Designing a minibinder against FliW

The target is the flagellar assembly factor FliW from Desulfoluna: MIIPTRQFGSVDIEEEKIVSMPKGMPGFPGKEKFILLSHEEIDPILSFQSVDDPDLAFALMDPFLFMPDYAIDLDAAVRDMAWDVEKPEEIFLYSIINASSDRPEEITANLAGPLLVHTGINEAVQLVITDERYSHKHQIFAAEEAQAEG

The starting design is a minibinder of 67 residues: NKEEFVEEFAEFFQELGLPEEFAYNLALYMYKKYDPDWRDTYAENPEEVKKIFKEFIESIIEFLANQ

A model of the two together, with the target as the first chain:
């Protein structure tokens, strides 16, 4: 099927690859169908694109690229979703990346709300992590020295 | 070889503004992902490969800023 996207124009997707979010995407009620899009120009970033809203997509990155000691309780999440996991490689963990400007220091990862994806059944859930070590606005690029006026 | 690539590109990414751990892991990611398609290109023209990766980092930042 073909869906419109703001970021990539019209994209031909396989309906069987649509990722459902049965508990919804927090802050976006009714947005329960997404597709993972990859493009060579932005890899290792993935786009988690709403199937129903061309303007709604989330940039995803593997948090272990910038925080190799990132650790959460995946077993609890799997139990809460009642997921049957046949192989560990069916489960992927992503950080949602946000940017408030084109300044590198304002590009952040939400470590408190990672996305967990089960590729065997094409379901995802956004977790809520209450560990104080994990910020919802973790900087992933080095900041330039701040201007004196700033 | 792998160690030479990863060390060299990690230093390069740090020069572009990436923190040390991110720079190292990104260099390792690129090595694993593009192996073996670009290894011959790198051996013949390492400055062209560095230019490509610099433009790649810039494209990521621009994409994130415009999402």
């Amino acid at each position: 099927m073909i869906i419109p996207t703001r970021q990539f124009g019209s994209v031909d997707i396989e309906e069987e690859k649509i990722v459902s979010m049965p508990k919804g995407m927090p802050g976006f009620p009714g947005k329960e169908k997404f597709i993972l899009l990859s493009h060579e120009e932005i890899d290792p970033i993935l786009s988690f694109q709403s199937v129903d809203d061309p303007d709604l997509a989330f940039a995803l990155m593997d948090p272990f690229l910038f925080m190799p000691d990132y650790a959460i309780d995946l077993d609890a999440a799997v139990r809460d979703m009642a997921w049957d996991v046949e192989k560990p490689e069916e489960i992927f963990l992503y950080s949602i990346i946000n940017a408030s400007s084109d300044r590198p220091e304002e590009i952040t990862a939400n470590l408190a709300g990672p996305l967990l994806v089960h590729t065997g059944i094409n379901e995802a859930v956004q977790l809520v992590i209450t560990d104080e070590r994990y910020s919802h606005k973790h900087q992933i690029f080095a900041a330039e020295e701040a201007q004196a006026e700033g | 070889n792998k160690e030479e690539f990863v060390e060299e590109f990690a230093e390069f990414f740090q020069e572009l503004g990436l923190p040390e751990e991110f720079a190292y892991n990104l260099a390792l990611y690129m090595y694993k992902k593009y192996d073996p398609d670009w290894r011959d290109t790198y051996a013949e023209n390492p400055e062209e490969v560095k230019k490509i990766f610099k433009e790649f980092i810039e494209s990521i930042i621009e994409f994130l800023a415009n999402q």

The site on FliW combines hydrophobic residues, including I45, M61, F66, I97, I140 and F141, with an acidic loop running through E40, E41 and D43. The binder meets it with helices 2 and 4, the loop before helix 2, and its final residue. All structures and outcomes here are computed, and none has been checked by experiment. Each round makes substitutions in the working design, the best binder sequence up to that point.

1. The first round changes L to F at position 18, P to R at position 19 and Y to K at position 29. In the binder's loop, L18 touches target F141 and P19 touches I140 and F141, while binder Y29 hydrogen bonds to target D43 and rests against P44 and L65. How does the trio fare? Prediction: a large loss, so the starting design stays. The variant cannot be placed reliably on FliW. Putting charges beside hydrophobic groups may be responsible, but no substitution can be singled out.

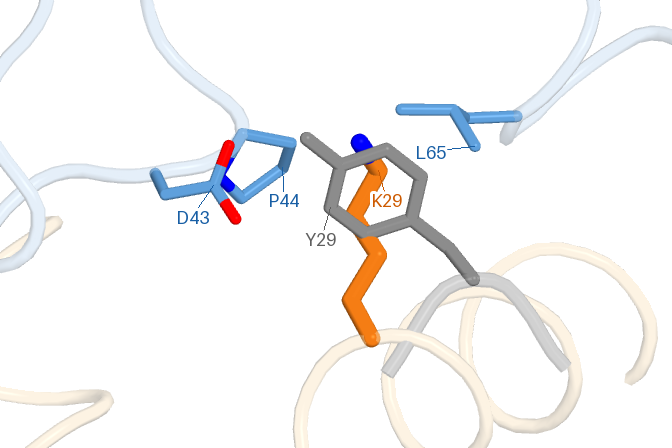
Y to K at position 29, with the old side chain gray, the new one orange, and target D43, P44 and L65 blue. These views use one predicted model apiece and draw its polar contacts as dashes; the text follows the consensus of the predictions, so the two can differ.

2. Binder P19 lies against target I140 and F141, and binder E21, in helix 2, against target P68. What follows from P to K at position 19 and E to T at position 21? Prediction: a better predicted binder, which becomes the working design. K19 extends along target Q139 to A142 and forms a backbone hydrogen bond with I140, while T21 adds target F66. Unlike proline, lysine has a backbone NH to donate, which may help the two loops pair, though threonine could share the credit.

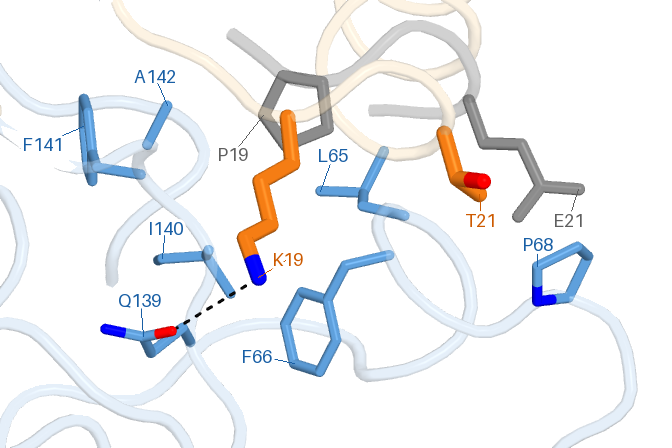
P to K at position 19 and E to T at position 21, near target F66, P68 and Q139 to A142.

3. Next come K to L at position 19, F to I at position 22 and I to M at position 60. Binder K19 follows the target's I140 loop, F22 in helix 2 sits among target M61, L65, F66, I140 and F141, and I60 in helix 4 touches target I45. Do these hydrophobic replacements suit the site? Prediction: the variant ranks far worse and is dropped. No dependable binding mode emerges, so losing the aromatic ring is only one possible cause.

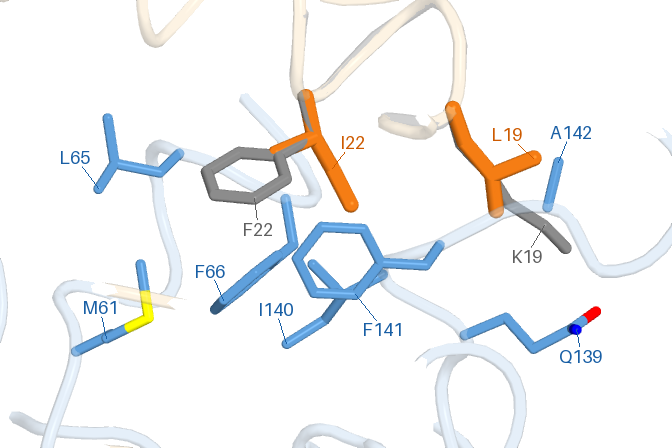
K to L at position 19 and F to I at position 22, near target M61, F66, I140 and F141.

4. Binder S59, in helix 4, only grazes target E41. What does S to K at position 59 do? Prediction: it is expected to enhance affinity and is carried forward. K59 now lies against E41, although binder I61 loses touch with target P104. The longer side chain probably helps by reaching the acidic loop, where a positive charge is also compatible.

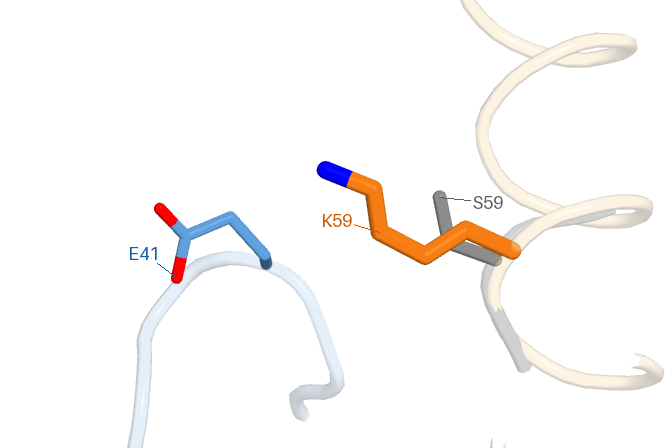
S to K at position 59, beside target E41.

5. This round combines D to S at position 37, F to Y at position 56 and I to R at position 61. Binder D37, in helix 3, has no lasting target contact, while in helix 4, F56 touches target D43 and I61 touches target F141. Where does the combination rank? Prediction: it ranks better, and all three join the working design. Y56 adds a hydrogen bond to the backbone of D43, R61 still meets F141, and S37 stays out of the interface. Binder F22 loses target L65. Tyrosine's hydroxyl is a plausible contributor, but its effect is not isolated.

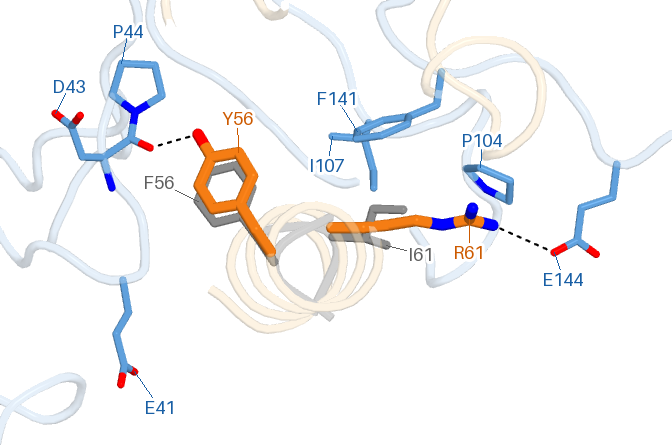
F to Y at position 56 and I to R at position 61, near target D43, P44, F141 and E144.

6. Near the end of helix 4, binder A65 brushes target A99, D102 and I107. Does A to L at position 65 matter? Prediction: little changes, and alanine stays. Leucine makes fuller contact with D102 and I107, which suggests that extra packing at this spot is worth little.

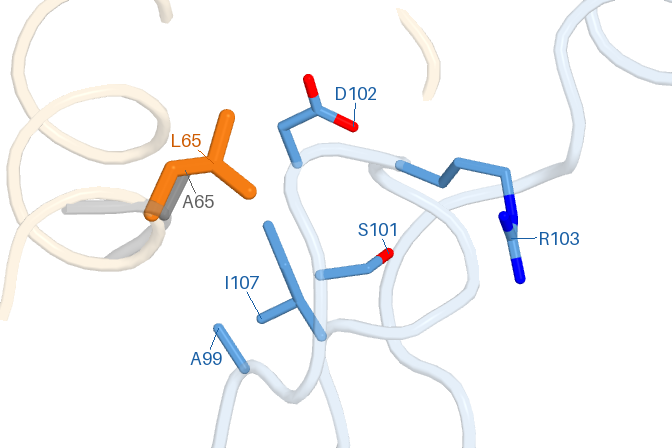
A to L at position 65, near target A99, D102 and I107.

7. Binder Y34, in helix 2, hydrogen bonds to target E40, and binder K59 now forms a salt bridge with target E41. In helix 4, L64 nestles among target I45, I97 and I107. What happens with Y to K at position 34, K to H at position 59 and L to H at position 64? Prediction: a much poorer predicted binder, which is set aside. Its placement on the target is uncertain. A polar histidine among isoleucines is a likely problem, though the other substitutions may contribute.

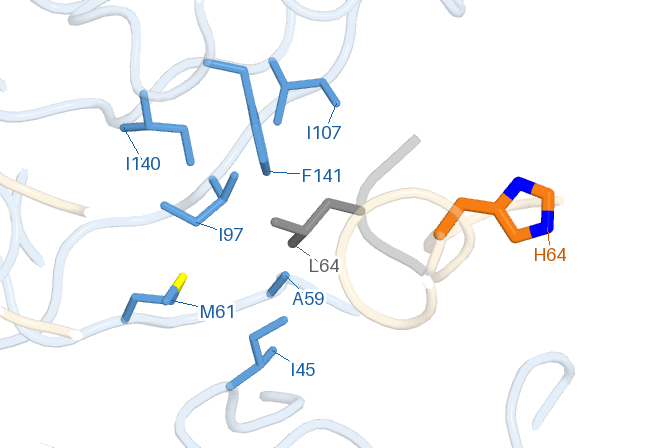
L to H at position 64, overlaid on the earlier design's pose, with target I45, I97 and I107.

8. The ring of binder F22 contacts target M61, F66 and I140. What is the effect of F to V at position 22 alone? Prediction: it is expected to reduce affinity sharply, so phenylalanine remains. Valine keeps F66 and I140 but no longer reaches M61. Binder N25 loses its hydrogen bond to the backbone of target F64 and binder I60 loses target I42, while binder L18 picks up I140. Being hydrophobic is apparently not enough here, as the position seems to need the ring's size and shape.

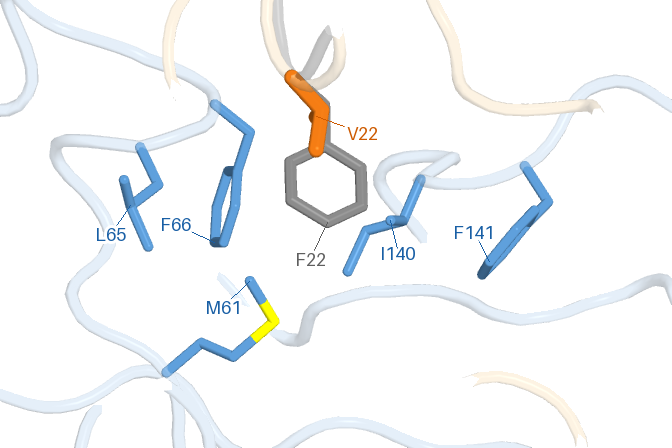
F to V at position 22, among target M61, F66 and I140.

9. The substitutions here are E to K at position 15, K to R at position 32 and I to F at position 60. Binder E15 in helix 1 and K32 in helix 2 make no persistent target contact, whereas I60 touches target I42 and I45. How does the design respond? Prediction: a loss, and none is kept. F60 leaves I42, retains I45 and reaches target P44, M61 and F141. Other contacts appear too, including a hydrogen bond from binder K19 to target Q139. These gains do not explain the result, but the ring may fit less well than isoleucine.

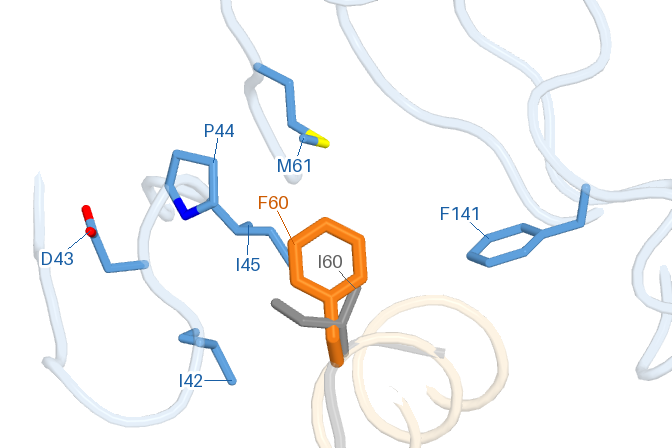
I to F at position 60, near target I42, I45, M61 and F141.

10. The binder's last residue, Q67, hydrogen bonds to the backbone of target A59 and I97, both in strands. What comes of Q to N at position 67? Prediction: the ranking is about level, and glutamine stays. Asparagine preserves those bonds and rests against A59, while binder L64 gains target F141. Either amide residue seems able to serve here.

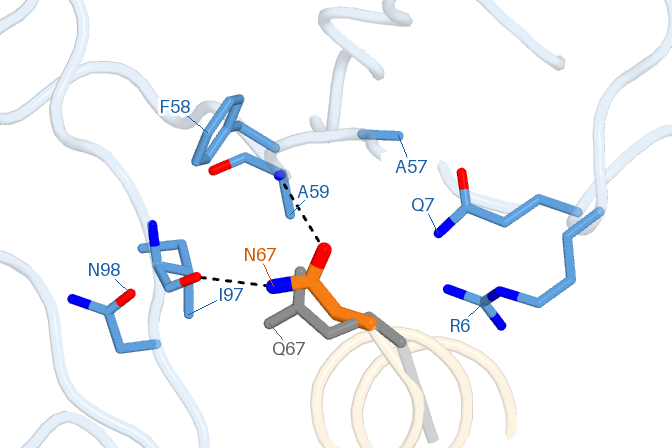
Q to N at position 67, near target A59 and I97.

11. Binder N66, at the end of helix 4, has only a glancing contact with target R6. Does N to Y at position 66 make a difference? Prediction: no appreciable change, so it is not adopted. Tyrosine leans on target D102 and hydrogen bonds to it, perhaps gaining little over the water that would otherwise surround that aspartate.

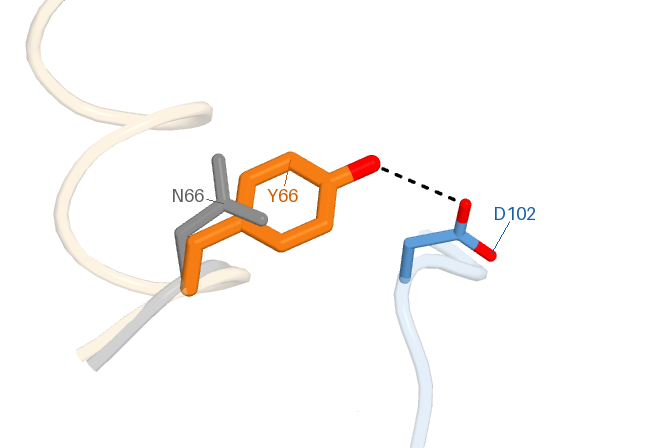
N to Y at position 66, beside target D102.

12. Binder Y29, in helix 2, covers target D43 and P44 and hydrogen bonds to D43. How does Y to W at position 29 compare? Prediction: expected affinity is much the same, and tyrosine is retained. Tryptophan covers the same residues without the hydrogen bond, suggesting that an aromatic surface matters more here than the hydroxyl.

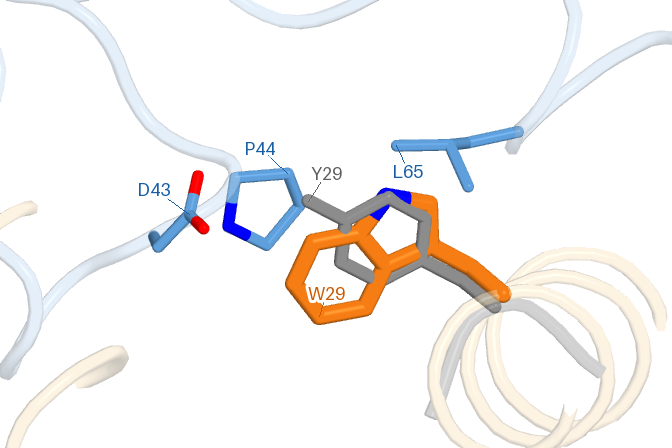
Y to W at position 29, near target D43, P44 and L65.

13. Binder K59 lies along target E41 and pairs with its charge. What about K to H at position 59 by itself? Prediction: a comparable predicted binder, leaving lysine in place. Histidine still touches E41 but loses the salt bridge, so reach may count for more than charge. This also shifts suspicion in round 7 toward positions 34 and 64.

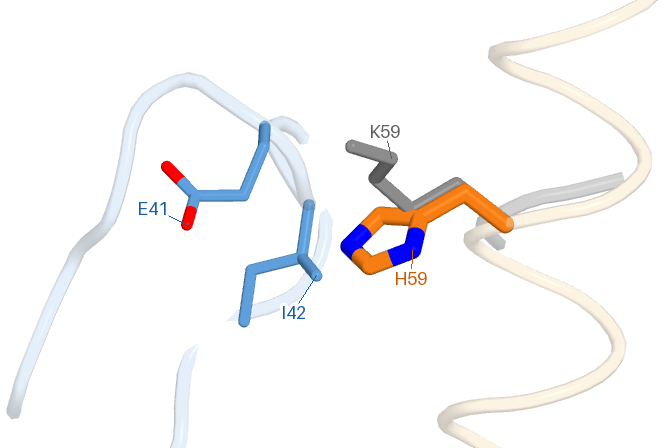
K to H at position 59, near target E41 and I42.

14. This variant carries F to H at position 22, K to R at position 33 and L to R at position 64. Binder F22 meets target M61, F66 and I140, binder K33 in helix 2 forms salt bridges with target E40 and D43, and binder L64 meets target I45, I97 and I107. Which way does the ranking go? Prediction: far worse, and the variant is discarded. There is no trustworthy complex to inspect. Since position 33 keeps its charge, the likelier cause is polar groups entering the hydrophobic patches.

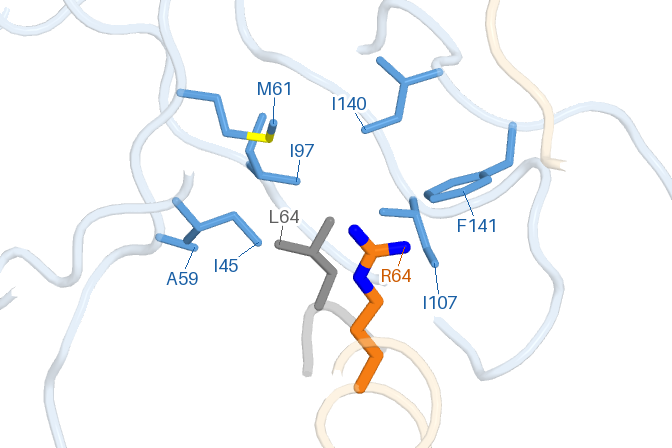
L to R at position 64, overlaid on the earlier design's pose, with target I45, I97 and I107.

15. Binder L18 touches target F141, binder F63 in helix 4 contacts target Q7, F8, I42 and I45, and binder L64 occupies the target's isoleucine cluster. What results from L to Q at position 18, F to Y at position 63 and L to N at position 64? Prediction: a large predicted loss, so the working design stands. The binding geometry is unresolved. Each substitution adds polarity at a largely hydrophobic contact, which probably makes burial costly, though their shares cannot be separated.

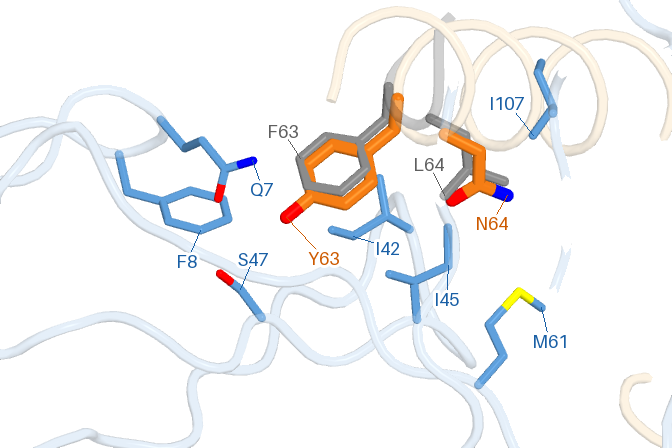
F to Y at position 63 and L to N at position 64, overlaid on the earlier design's pose, with target F8, I42, I45 and I107.

16. Binder I60 sits against target I42 and I45, and binder Q67 bonds to the backbone of target A59 and I97. How do I to F at position 60 and Q to N at position 67 behave together? Prediction: the pair is expected to reduce affinity and is not kept. F60 again trades I42 for target M61 and F141, N67 keeps the backbone bonds, and binder K59 loses its salt bridge. Because N67 alone is neutral, phenylalanine is the probable cause, consistent with round 9.

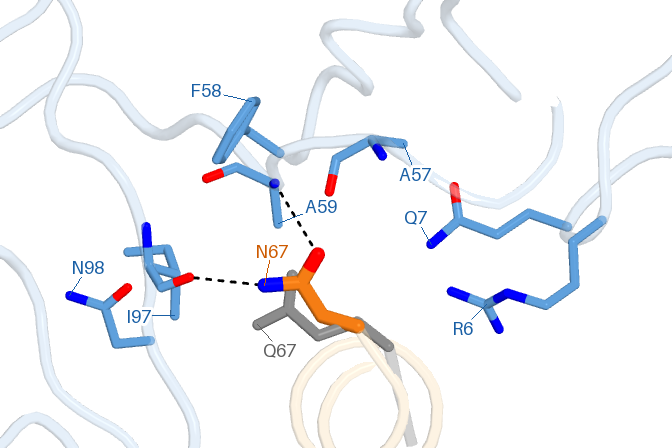
Q to N at position 67, with target F58, A59, I97 and N98.

17. Binder A65 lightly touches target A99, D102 and I107, and binder N66 skims target R6. What do A to M at position 65 and N to I at position 66 bring? Prediction: roughly a tie, and neither is adopted. Methionine settles against D102 and I107, while isoleucine remains marginal to R6. As with leucine in round 6, added bulk here seems to offer little.

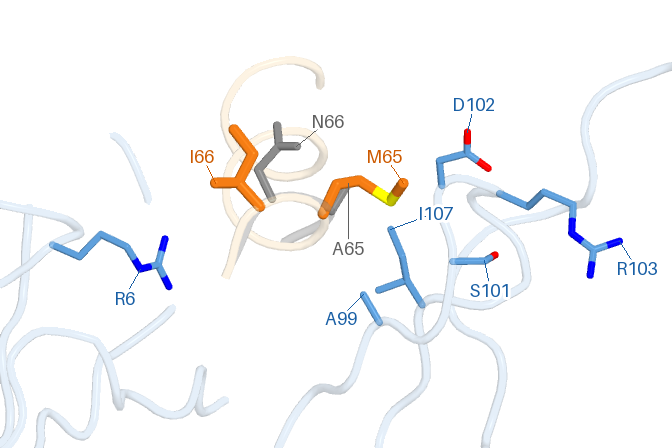
A to M at position 65 and N to I at position 66, near target R6, D102 and I107.

The best design overall is the one from round 5, which ranks far better than the start: NKEEFVEEFAEFFQELGLKETFAYNLALYMYKKYDPSWRDTYAENPEEVKKIFKEYIEKIREFLANQ

It carries K19, T21, S37, Y56, K59 and R61 in place of the original residues.

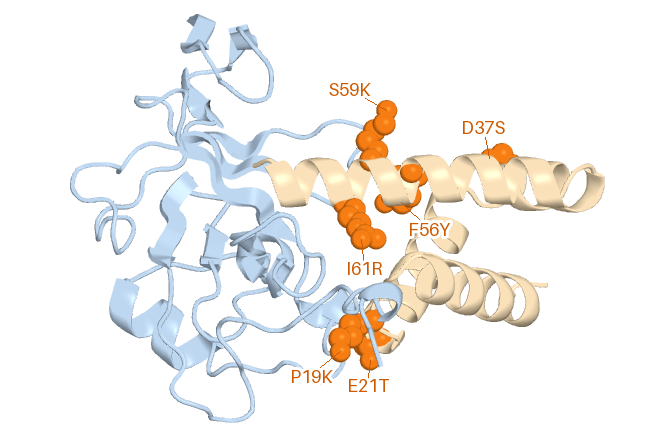
The final complex, with FliW pale blue, the binder pale orange, and side chains that differ from the start as orange spheres.

For FliW, the predictions favor a binder with well-fitted hydrophobic side chains and polar contacts around them. The clearest case is phenylalanine at binder position 22, reaching target M61, F66 and I140. Isoleucine is preferred to phenylalanine at position 60. Binder L18, F63 and L64 also appear worth keeping nonpolar, although that evidence comes only from combined substitutions.

Along the target's acidic loop, the predictions favor an aromatic residue at binder position 29 and a side chain at 59 long enough to reach target E41, with binder K33, Y34 and Y56 supplying salt bridges and hydrogen bonds. Binder K19 and T21 are favored as a pair, and binder G17, K19, N25 and either glutamine or asparagine at 67 hydrogen bond to the target's backbone. Larger residues at 65 and 66 bring no predicted benefit. The changes to avoid are shrinking position 22, placing a bulky ring at 60, and introducing polar or charged groups into the hydrophobic patches around 22 and 64.